The target was a four helix bundle protein from Bacteria candidate phyla.

Target sequence: MQNRQIKNLQMSRHPIHLRSYKFTLSVVELAKSIRVDTINRSLVSQMIRSGTSVSANLQEADAGISRKDFINKITISLKEARETIYWLTLLKDSNYIALDRWQAIVSEGDEIARILAQIKINSQRQAVK

Starting minibinder sequence: RDAELLREFYRRALEIDDPDDLFDFMSRFLRENGLSDEAWVAVYRAVGELVTGDREAFRRRLR

Co-folded model of the target and the binder:
């Protein structure tokens, strides 16, 4: 095992950390702008959970004790980003989010997902298996 | 194995009427099972349909 600790301690300083955190703030800001009603309450809550989990899992990847743990946390962060985009789209299609606001957030979410996918691929290529 | 897990998810999800409980179940199911990306997408799309759409139409499509 050449590198049991794929210590990407520099992940906390990687541009993706700042972008994912800003994305999380954008999701929270958008949630604050939605007039919550009995129909959308659970959807808005779930959007917040999945959106904040993107950054949270990315931070957990830095704390990982192995390459396998790092890849797992990156994978979860990626899946949460895609899930957040779905909830955003559902809320937009249900007329709770304006089209231009939806486009702006989803555009950033898609880019974050692409970056996370590349990080996952790169980490898998370095795995000794 | 994903197909078996998805069938179990759909069956149990249809028995949950409260949206908060359904989202809680979905979150636990996704966390506790090592689903492929495709299966994970299928799970949350199904939940979205159940929360916003016609539950009976969803049930009929599973047959």
């Amino acid at each position: 095992m050449q590198n049991r600790q794929i210590k990407n301690l520099q992940m906390s300083r990687h541009p993706i950390h700042l972008r994912s955190y800003k994305f999380t703030l954008s999701v929270v800001e958008l949630a604050k702008s939605i007039r919550v009603d009995t129909i959308n309450r659970s959807l808005v809550s779930q959007m917040i959970r999945s959106g904040t989990s993107v950054s949270a899992n990315l931070q957990e990847a830095d704390a990982g004790i192995s390459r396998k743990d790092f890849i797992n946390k990156i994978t979860i962060s990626l899946k949460e980003a895609r899930e957040t985009i779905y909830w955003l789209t559902l809320l937009k299609d249900s007329n709770y989010i304006a089209l231009d606001r939806w486009q702006a957030i989803v555009s950033e979410g898609d880019e974050i997902a692409r970056i996370l996918a590349q990080i996952k691929i790169n980490s898998q290529r370095q795995a000794v298996k | 194995r994903d197909a078996e897990l998805l069938r179990e998810f759909y069956r149990r999800a249809l028995e949950i009427d409260d949206p908060d409980d359904l989202f809680d179940f979905m979150s636990r199911f996704l966390r506790e099972n090592g689903l492929s990306d495709e299966a994970w997408v299928a799970v949350y799309r199904a939940v979205g349909e159940l929360v916003t759409g016609d539950r009976e139409a969803f049930r009929r499509r599973l047959r």

All structures and binding outcomes here are predictions from modelled interfaces, not measurements.

## Round 1: position 23

With asparagine in place of the binder's Phe23, the design ranked far worse than the starting sequence, the first incumbent. The phenyl ring had rested against the target's Ser42, Leu43, Gln46 and Trp87, and the variant could not be placed reliably. A small polar amide probably could not cover this partly hydrophobic patch.

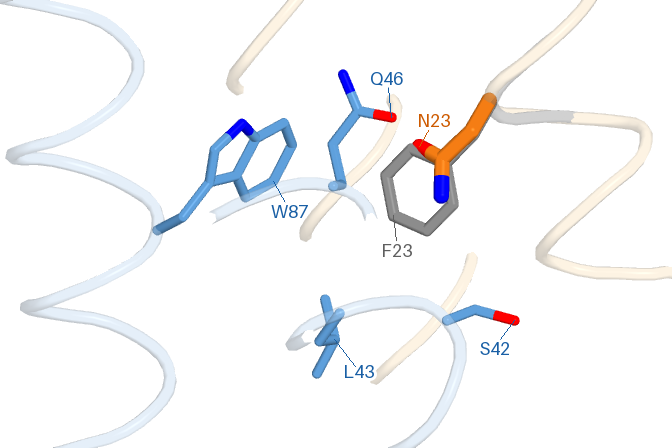
Asparagine (new side chain, orange) in place of Phe23 (old, gray), overlaid on the earlier pose, with target Ser42, Leu43, Gln46 and Trp87 in blue. These views use one predicted model apiece and draw its polar contacts as dashes; the description keeps to bonds found in a majority of the models.

## Round 2: position 45

Phenylalanine in place of the binder's Arg45 ranked far worse. Arginine had lain against the target's Tyr86, and no dependable binding mode emerged without it. An aromatic ring can also pair with tyrosine, so that contact alone did not explain the loss.

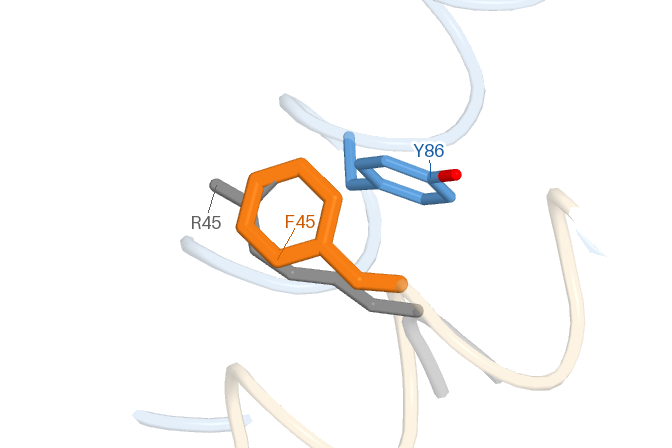
Phenylalanine in place of Arg45, beside target Tyr86.

## Round 3: position 44

Substituting glutamine in place of the binder's Tyr44 gave a design that ranked worse. Tyrosine had spanned the target's Glu83, Tyr86 and Trp87, whereas the variant's placement was uncertain. Glutamine presumably lacked the broad, flat face that suits aromatic neighbours.

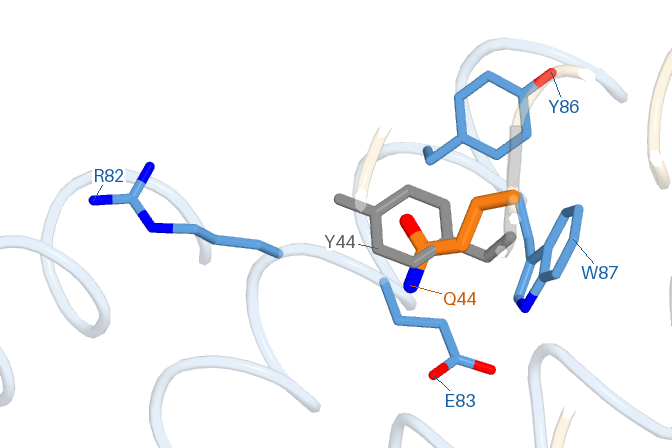
Glutamine in place of Tyr44, with target Arg82, Glu83, Tyr86 and Trp87.

## Round 4: positions 26 and 45

A binder carrying alanine in place of Met26 and serine in place of Arg45 ranked far worse. Methionine had met the target's Gln46 and Trp87, and arginine its Tyr86. No trustworthy complex was predicted. Both substitutions shortened contacting side chains, but their effects could not be separated.

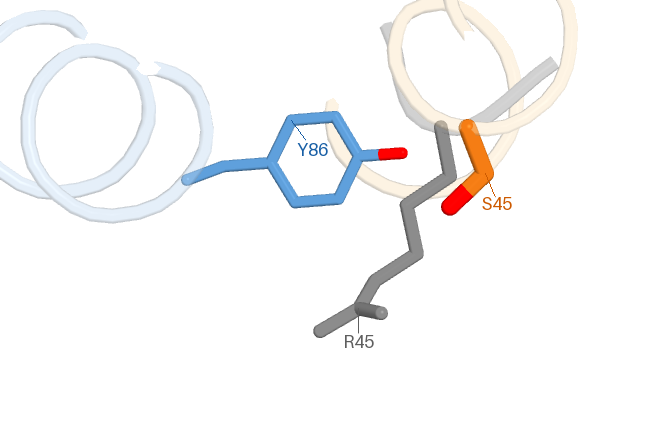
Serine in place of Arg45, overlaid on the earlier pose near target Tyr86.

## Round 5: position 20

The design ranked worse with serine in place of the binder's Asp20. Aspartate had formed a salt bridge with the target's Arg41 and a hydrogen bond with Ser42. The variant's pose was unresolved, but neutral serine could not have kept the charge pairing, a likely cause of the decline.

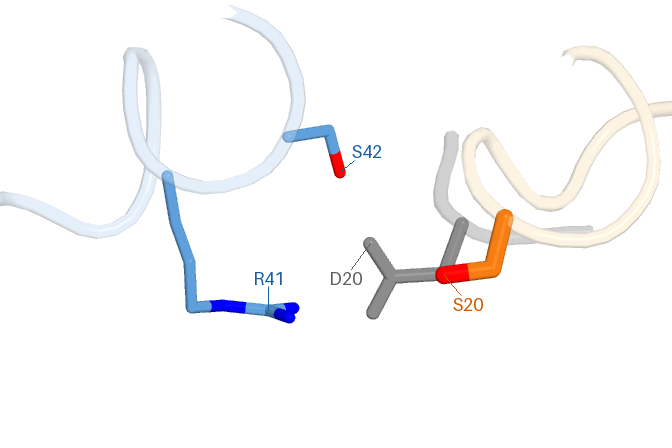
Serine in place of Asp20, with target Arg41 and Ser42.

## Round 6: position 45

Isoleucine in place of the binder's Arg45 ranked far worse than the incumbent. The arginine contact with the target's Tyr86 gave way to an uncertain arrangement. Both hydrophobic replacements had now failed here, suggesting that arginine's polarity or flexibility mattered.

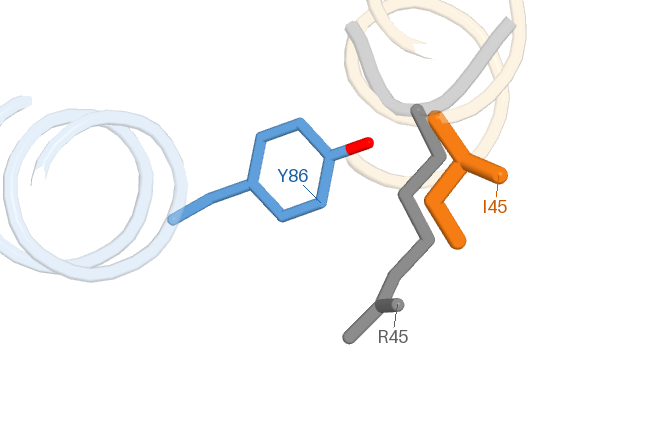
Isoleucine in place of Arg45, superposed on the earlier pose beside target Tyr86.

## Round 7: position 47

With phenylalanine in place of the binder's Val47, the ranking was far worse. Valine had only grazed the target's Trp87, and the variant found no reliable fit. The larger ring may have crowded the interface or the binder's own helices.

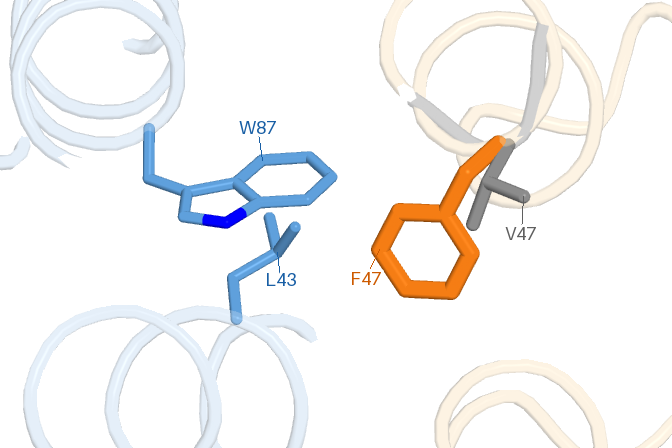
Phenylalanine in place of Val47, overlaid on the earlier pose with target Leu43 and Trp87.

## Round 8: position 44

Aspartate in place of the binder's Tyr44 ranked far worse. The ring that had lain against the target's Glu83, Tyr86 and Trp87 was gone, and no pose could be trusted. Aspartate also brought negative charge toward Glu83, which may explain why it cost more than glutamine.

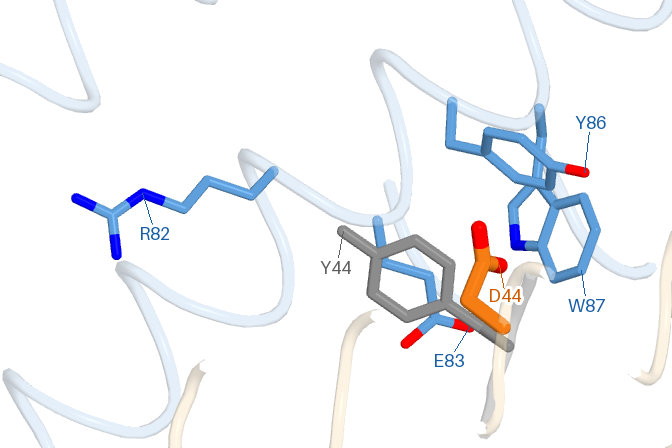
Aspartate in place of Tyr44, set on the earlier pose with target Arg82, Glu83, Tyr86 and Trp87.

## Round 9: positions 37 and 51

Together, proline in place of the binder's Asp37 and threonine in place of its Val51 ranked far worse. Aspartate had made salt bridges to the target's Lys79 and Arg82, while valine had touched Leu43. The resulting complex was uncertain. Lost charge, a constrained backbone or a hydroxyl beside leucine could each have contributed.

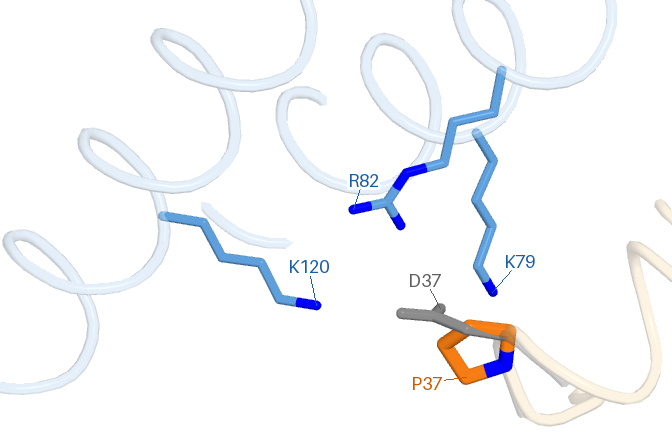
Proline in place of Asp37, overlaid on the earlier pose with target Lys79, Arg82 and Lys120.

## Round 10: position 20

The variant with asparagine in place of the binder's Asp20 ranked worse. Its pose was too doubtful to show what became of the bonds to the target's Arg41 and Ser42. Asparagine retains aspartate's shape and can hydrogen-bond, so the result pointed to the negative charge as the useful feature.

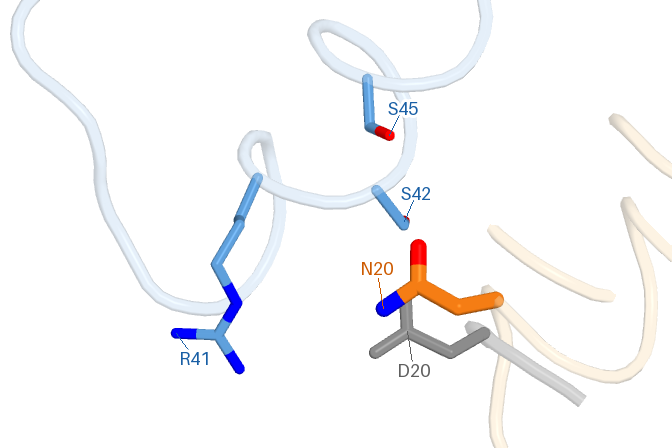
Asparagine in place of Asp20, with target Arg41, Ser42 and Ser45.

## Round 11: positions 27 and 52

Histidine in place of the binder's Ser27, combined with isoleucine in place of its Thr52, ranked better and became the incumbent. Serine had skimmed the target's Gln46 and Arg49, whereas histidine hydrogen-bonded to Glu83. Threonine had met Leu90, and isoleucine extended this contact to Ile39, Leu43 and Tyr96, a hydrophobic patch suited to a larger nonpolar side chain. These gains apparently outweighed the loss of the binder's Leu35 backbone hydrogen bond and Asp37 salt bridge to the target's Lys79. Neither substitution could be credited alone.

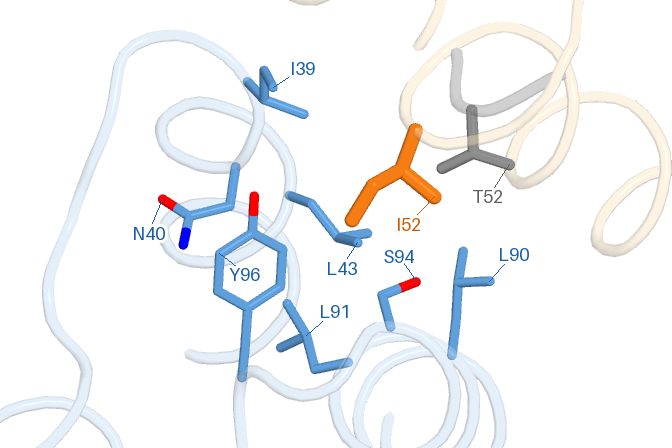
Isoleucine in place of Thr52, among target residues including Ile39, Leu43, Leu90 and Tyr96.

## Round 12: positions 44 and 45

With glutamine in place of Tyr44 and glutamate in place of Arg45, the binder ranked worse than the new incumbent. Glutamine kept contact with the target's Glu83 but lost Tyr86 and Trp87. Glutamate settled against Tyr86, which arginine had by then only brushed. The missing ring was a plausible cause, given round 3.

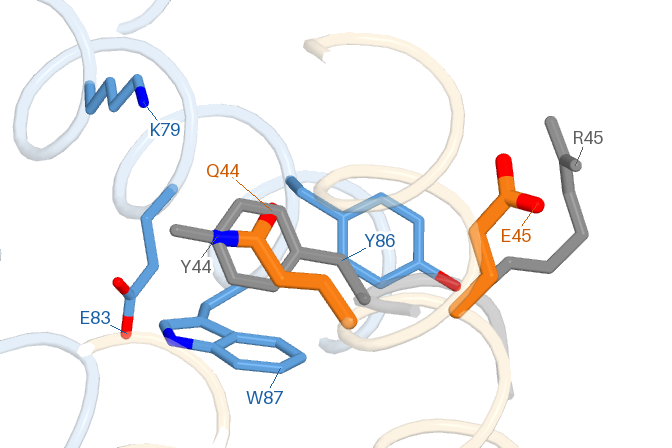
Glutamine in place of Tyr44 and glutamate in place of Arg45, with target Lys79, Glu83, Tyr86 and Trp87.

## Round 13: position 44

Phenylalanine in place of the binder's Tyr44 ranked about the same, and the incumbent stayed. The ring preserved the contacts with the target's Glu83, Tyr86 and Trp87, implying that the tyrosine hydroxyl added little.

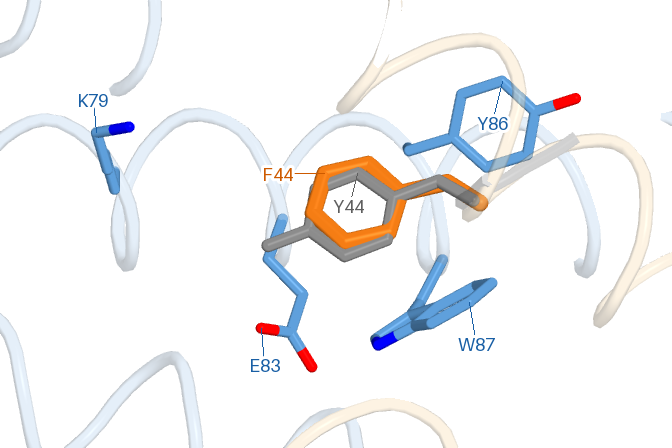
Phenylalanine in place of Tyr44, with target Lys79, Glu83, Tyr86 and Trp87.

## Round 14: positions 27 and 52

The binder ranked far worse with tyrosine in place of His27 and valine in place of Ile52. Histidine had bonded to the target's Glu83 and isoleucine had covered the patch around Leu90, but this variant had no credible pose. Tyrosine's bulk, valine's shorter reach or both may have been responsible.

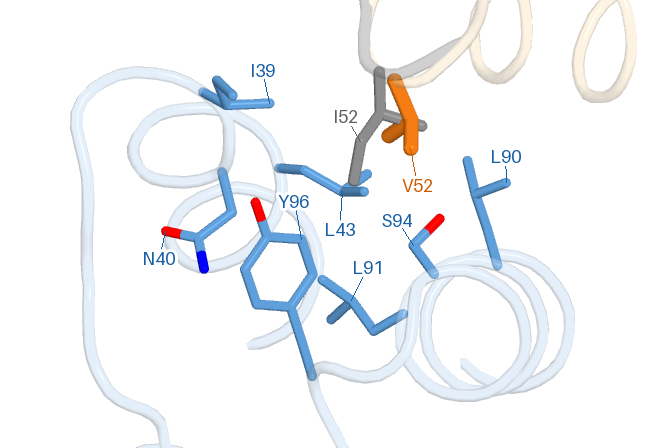
Valine in place of Ile52, overlaid on the earlier pose near target Ile39, Leu43, Leu90 and Tyr96.

## Round 15: positions 45 and 52

Pairing histidine in place of the binder's Arg45 with alanine in place of its Ile52 ranked worse. Histidine lay against and hydrogen-bonded to the target's Tyr86, where arginine had made only slight contact. Alanine retained Leu90 but lost Ile39, Leu43 and Tyr96, although the binder's Val51 regained contact with Leu43. Reduced hydrophobic coverage may have outweighed the gains.

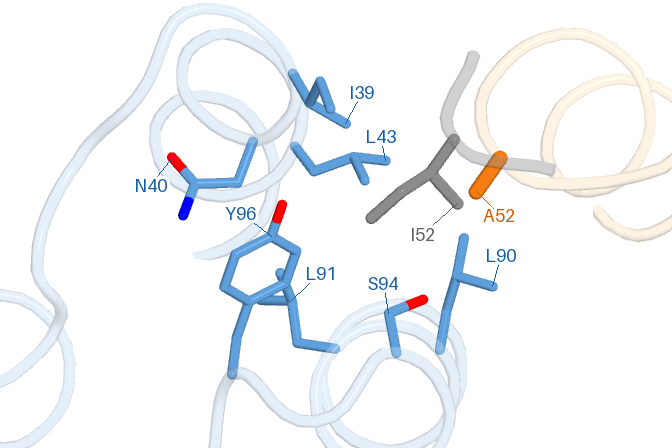
Alanine in place of Ile52, near target Ile39, Leu43, Leu90 and Tyr96.

## Round 16: positions 26 and 52

A design with proline in place of the binder's Met26 and threonine in place of its Ile52 ranked far worse. Methionine had rested on the target's Trp87 and isoleucine on the Leu90 patch, and the variant could not be positioned with confidence. Proline may have disrupted the binder's second helix, while threonine restored the smaller, more polar starting residue.

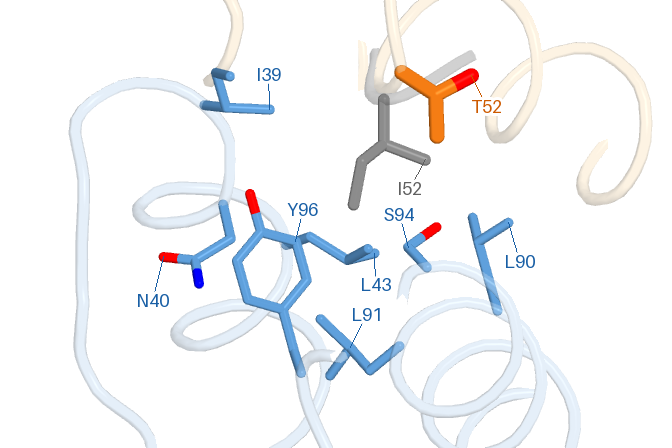
Threonine in place of Ile52, superposed on the earlier pose near target Ile39, Leu43, Leu90 and Tyr96.

## Round 17: position 44

Tryptophan in place of the binder's Tyr44 ranked better and was carried forward. It kept the contacts with the target's Glu83, Tyr86 and Trp87 and also reached Arg82. The wider ring probably accounted for the gain, even though the binder's His27 lost its hydrogen bond to the target's Glu83 and its Ile52 lost contact with Ile39.

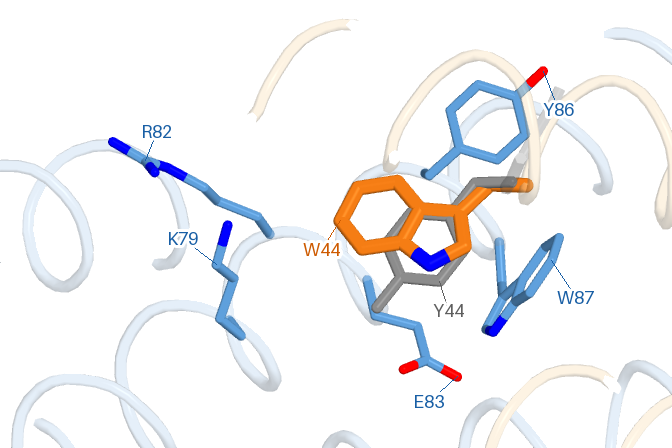
Tryptophan in place of Tyr44, with target Lys79, Arg82, Glu83, Tyr86 and Trp87.

## Round 18: positions 19 and 40

With serine in place of Pro19 and glutamate in place of Trp40, the binder ranked better and replaced the incumbent. Serine, like proline, made only glancing contact with the target's Ser42. Glutamate lay along the target's Lys79 as tryptophan had, and added a salt bridge to it. That pairing was a plausible source of the gain, but neither substitution was tested alone.

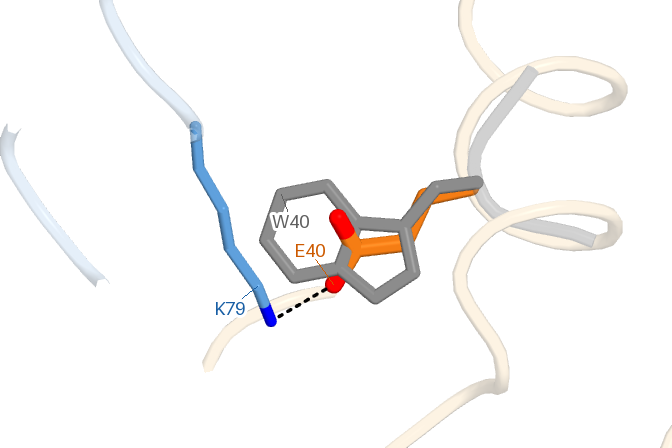
Glutamate in place of Trp40, beside target Lys79.

## Final design and target preferences

The best design overall carried Ser19, His27, Glu40, Trp44 and Ile52. It ranked far better than the start and had a confidently predicted interface.

Final sequence: RDAELLREFYRRALEIDDSDDLFDFMHRFLRENGLSDEAEVAVWRAVGELVIGDREAFRRRLR

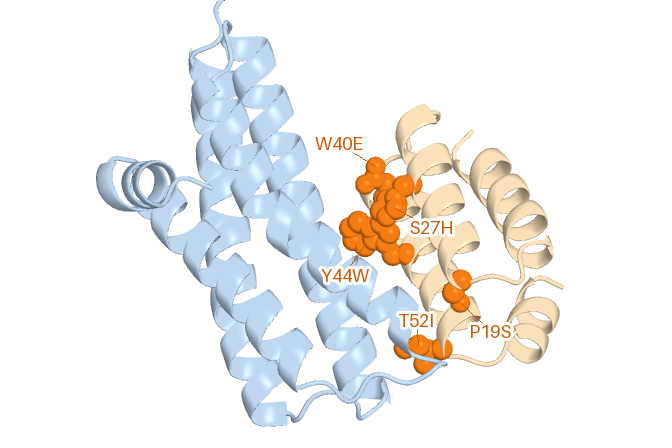
The final complex, with the target pale blue, the binder pale orange and side chains that differ from the start as orange spheres.

The predictions favored a nonpolar centre built around the target's Trp87, which the binder's Phe23, Met26 and Trp44 all contacted. Position 44 had the clearest preference, for an aromatic ring, with tryptophan ahead of tyrosine and phenylalanine. Isoleucine at binder position 52 finished against the target's Leu43, Leu90 and Ser94, and His27 hydrogen-bonded to the target's Gln46, although these positions were only ever changed in paired substitutions.

Around this centre, the predictions favored acidic binder residues facing basic target residues: Asp20 with Arg41, Asp37 with Arg82 and Glu40 with Lys79. Only the charge at position 20 was tested in isolation.

On the binder, they disfavored neutralizing Asp20, putting smaller polar residues at 23 or 44, replacing Arg45 with phenylalanine or isoleucine, and enlarging Val47 to phenylalanine. With less certainty, they also argued against shrinking Ile52 or introducing proline at helical positions 26 and 37.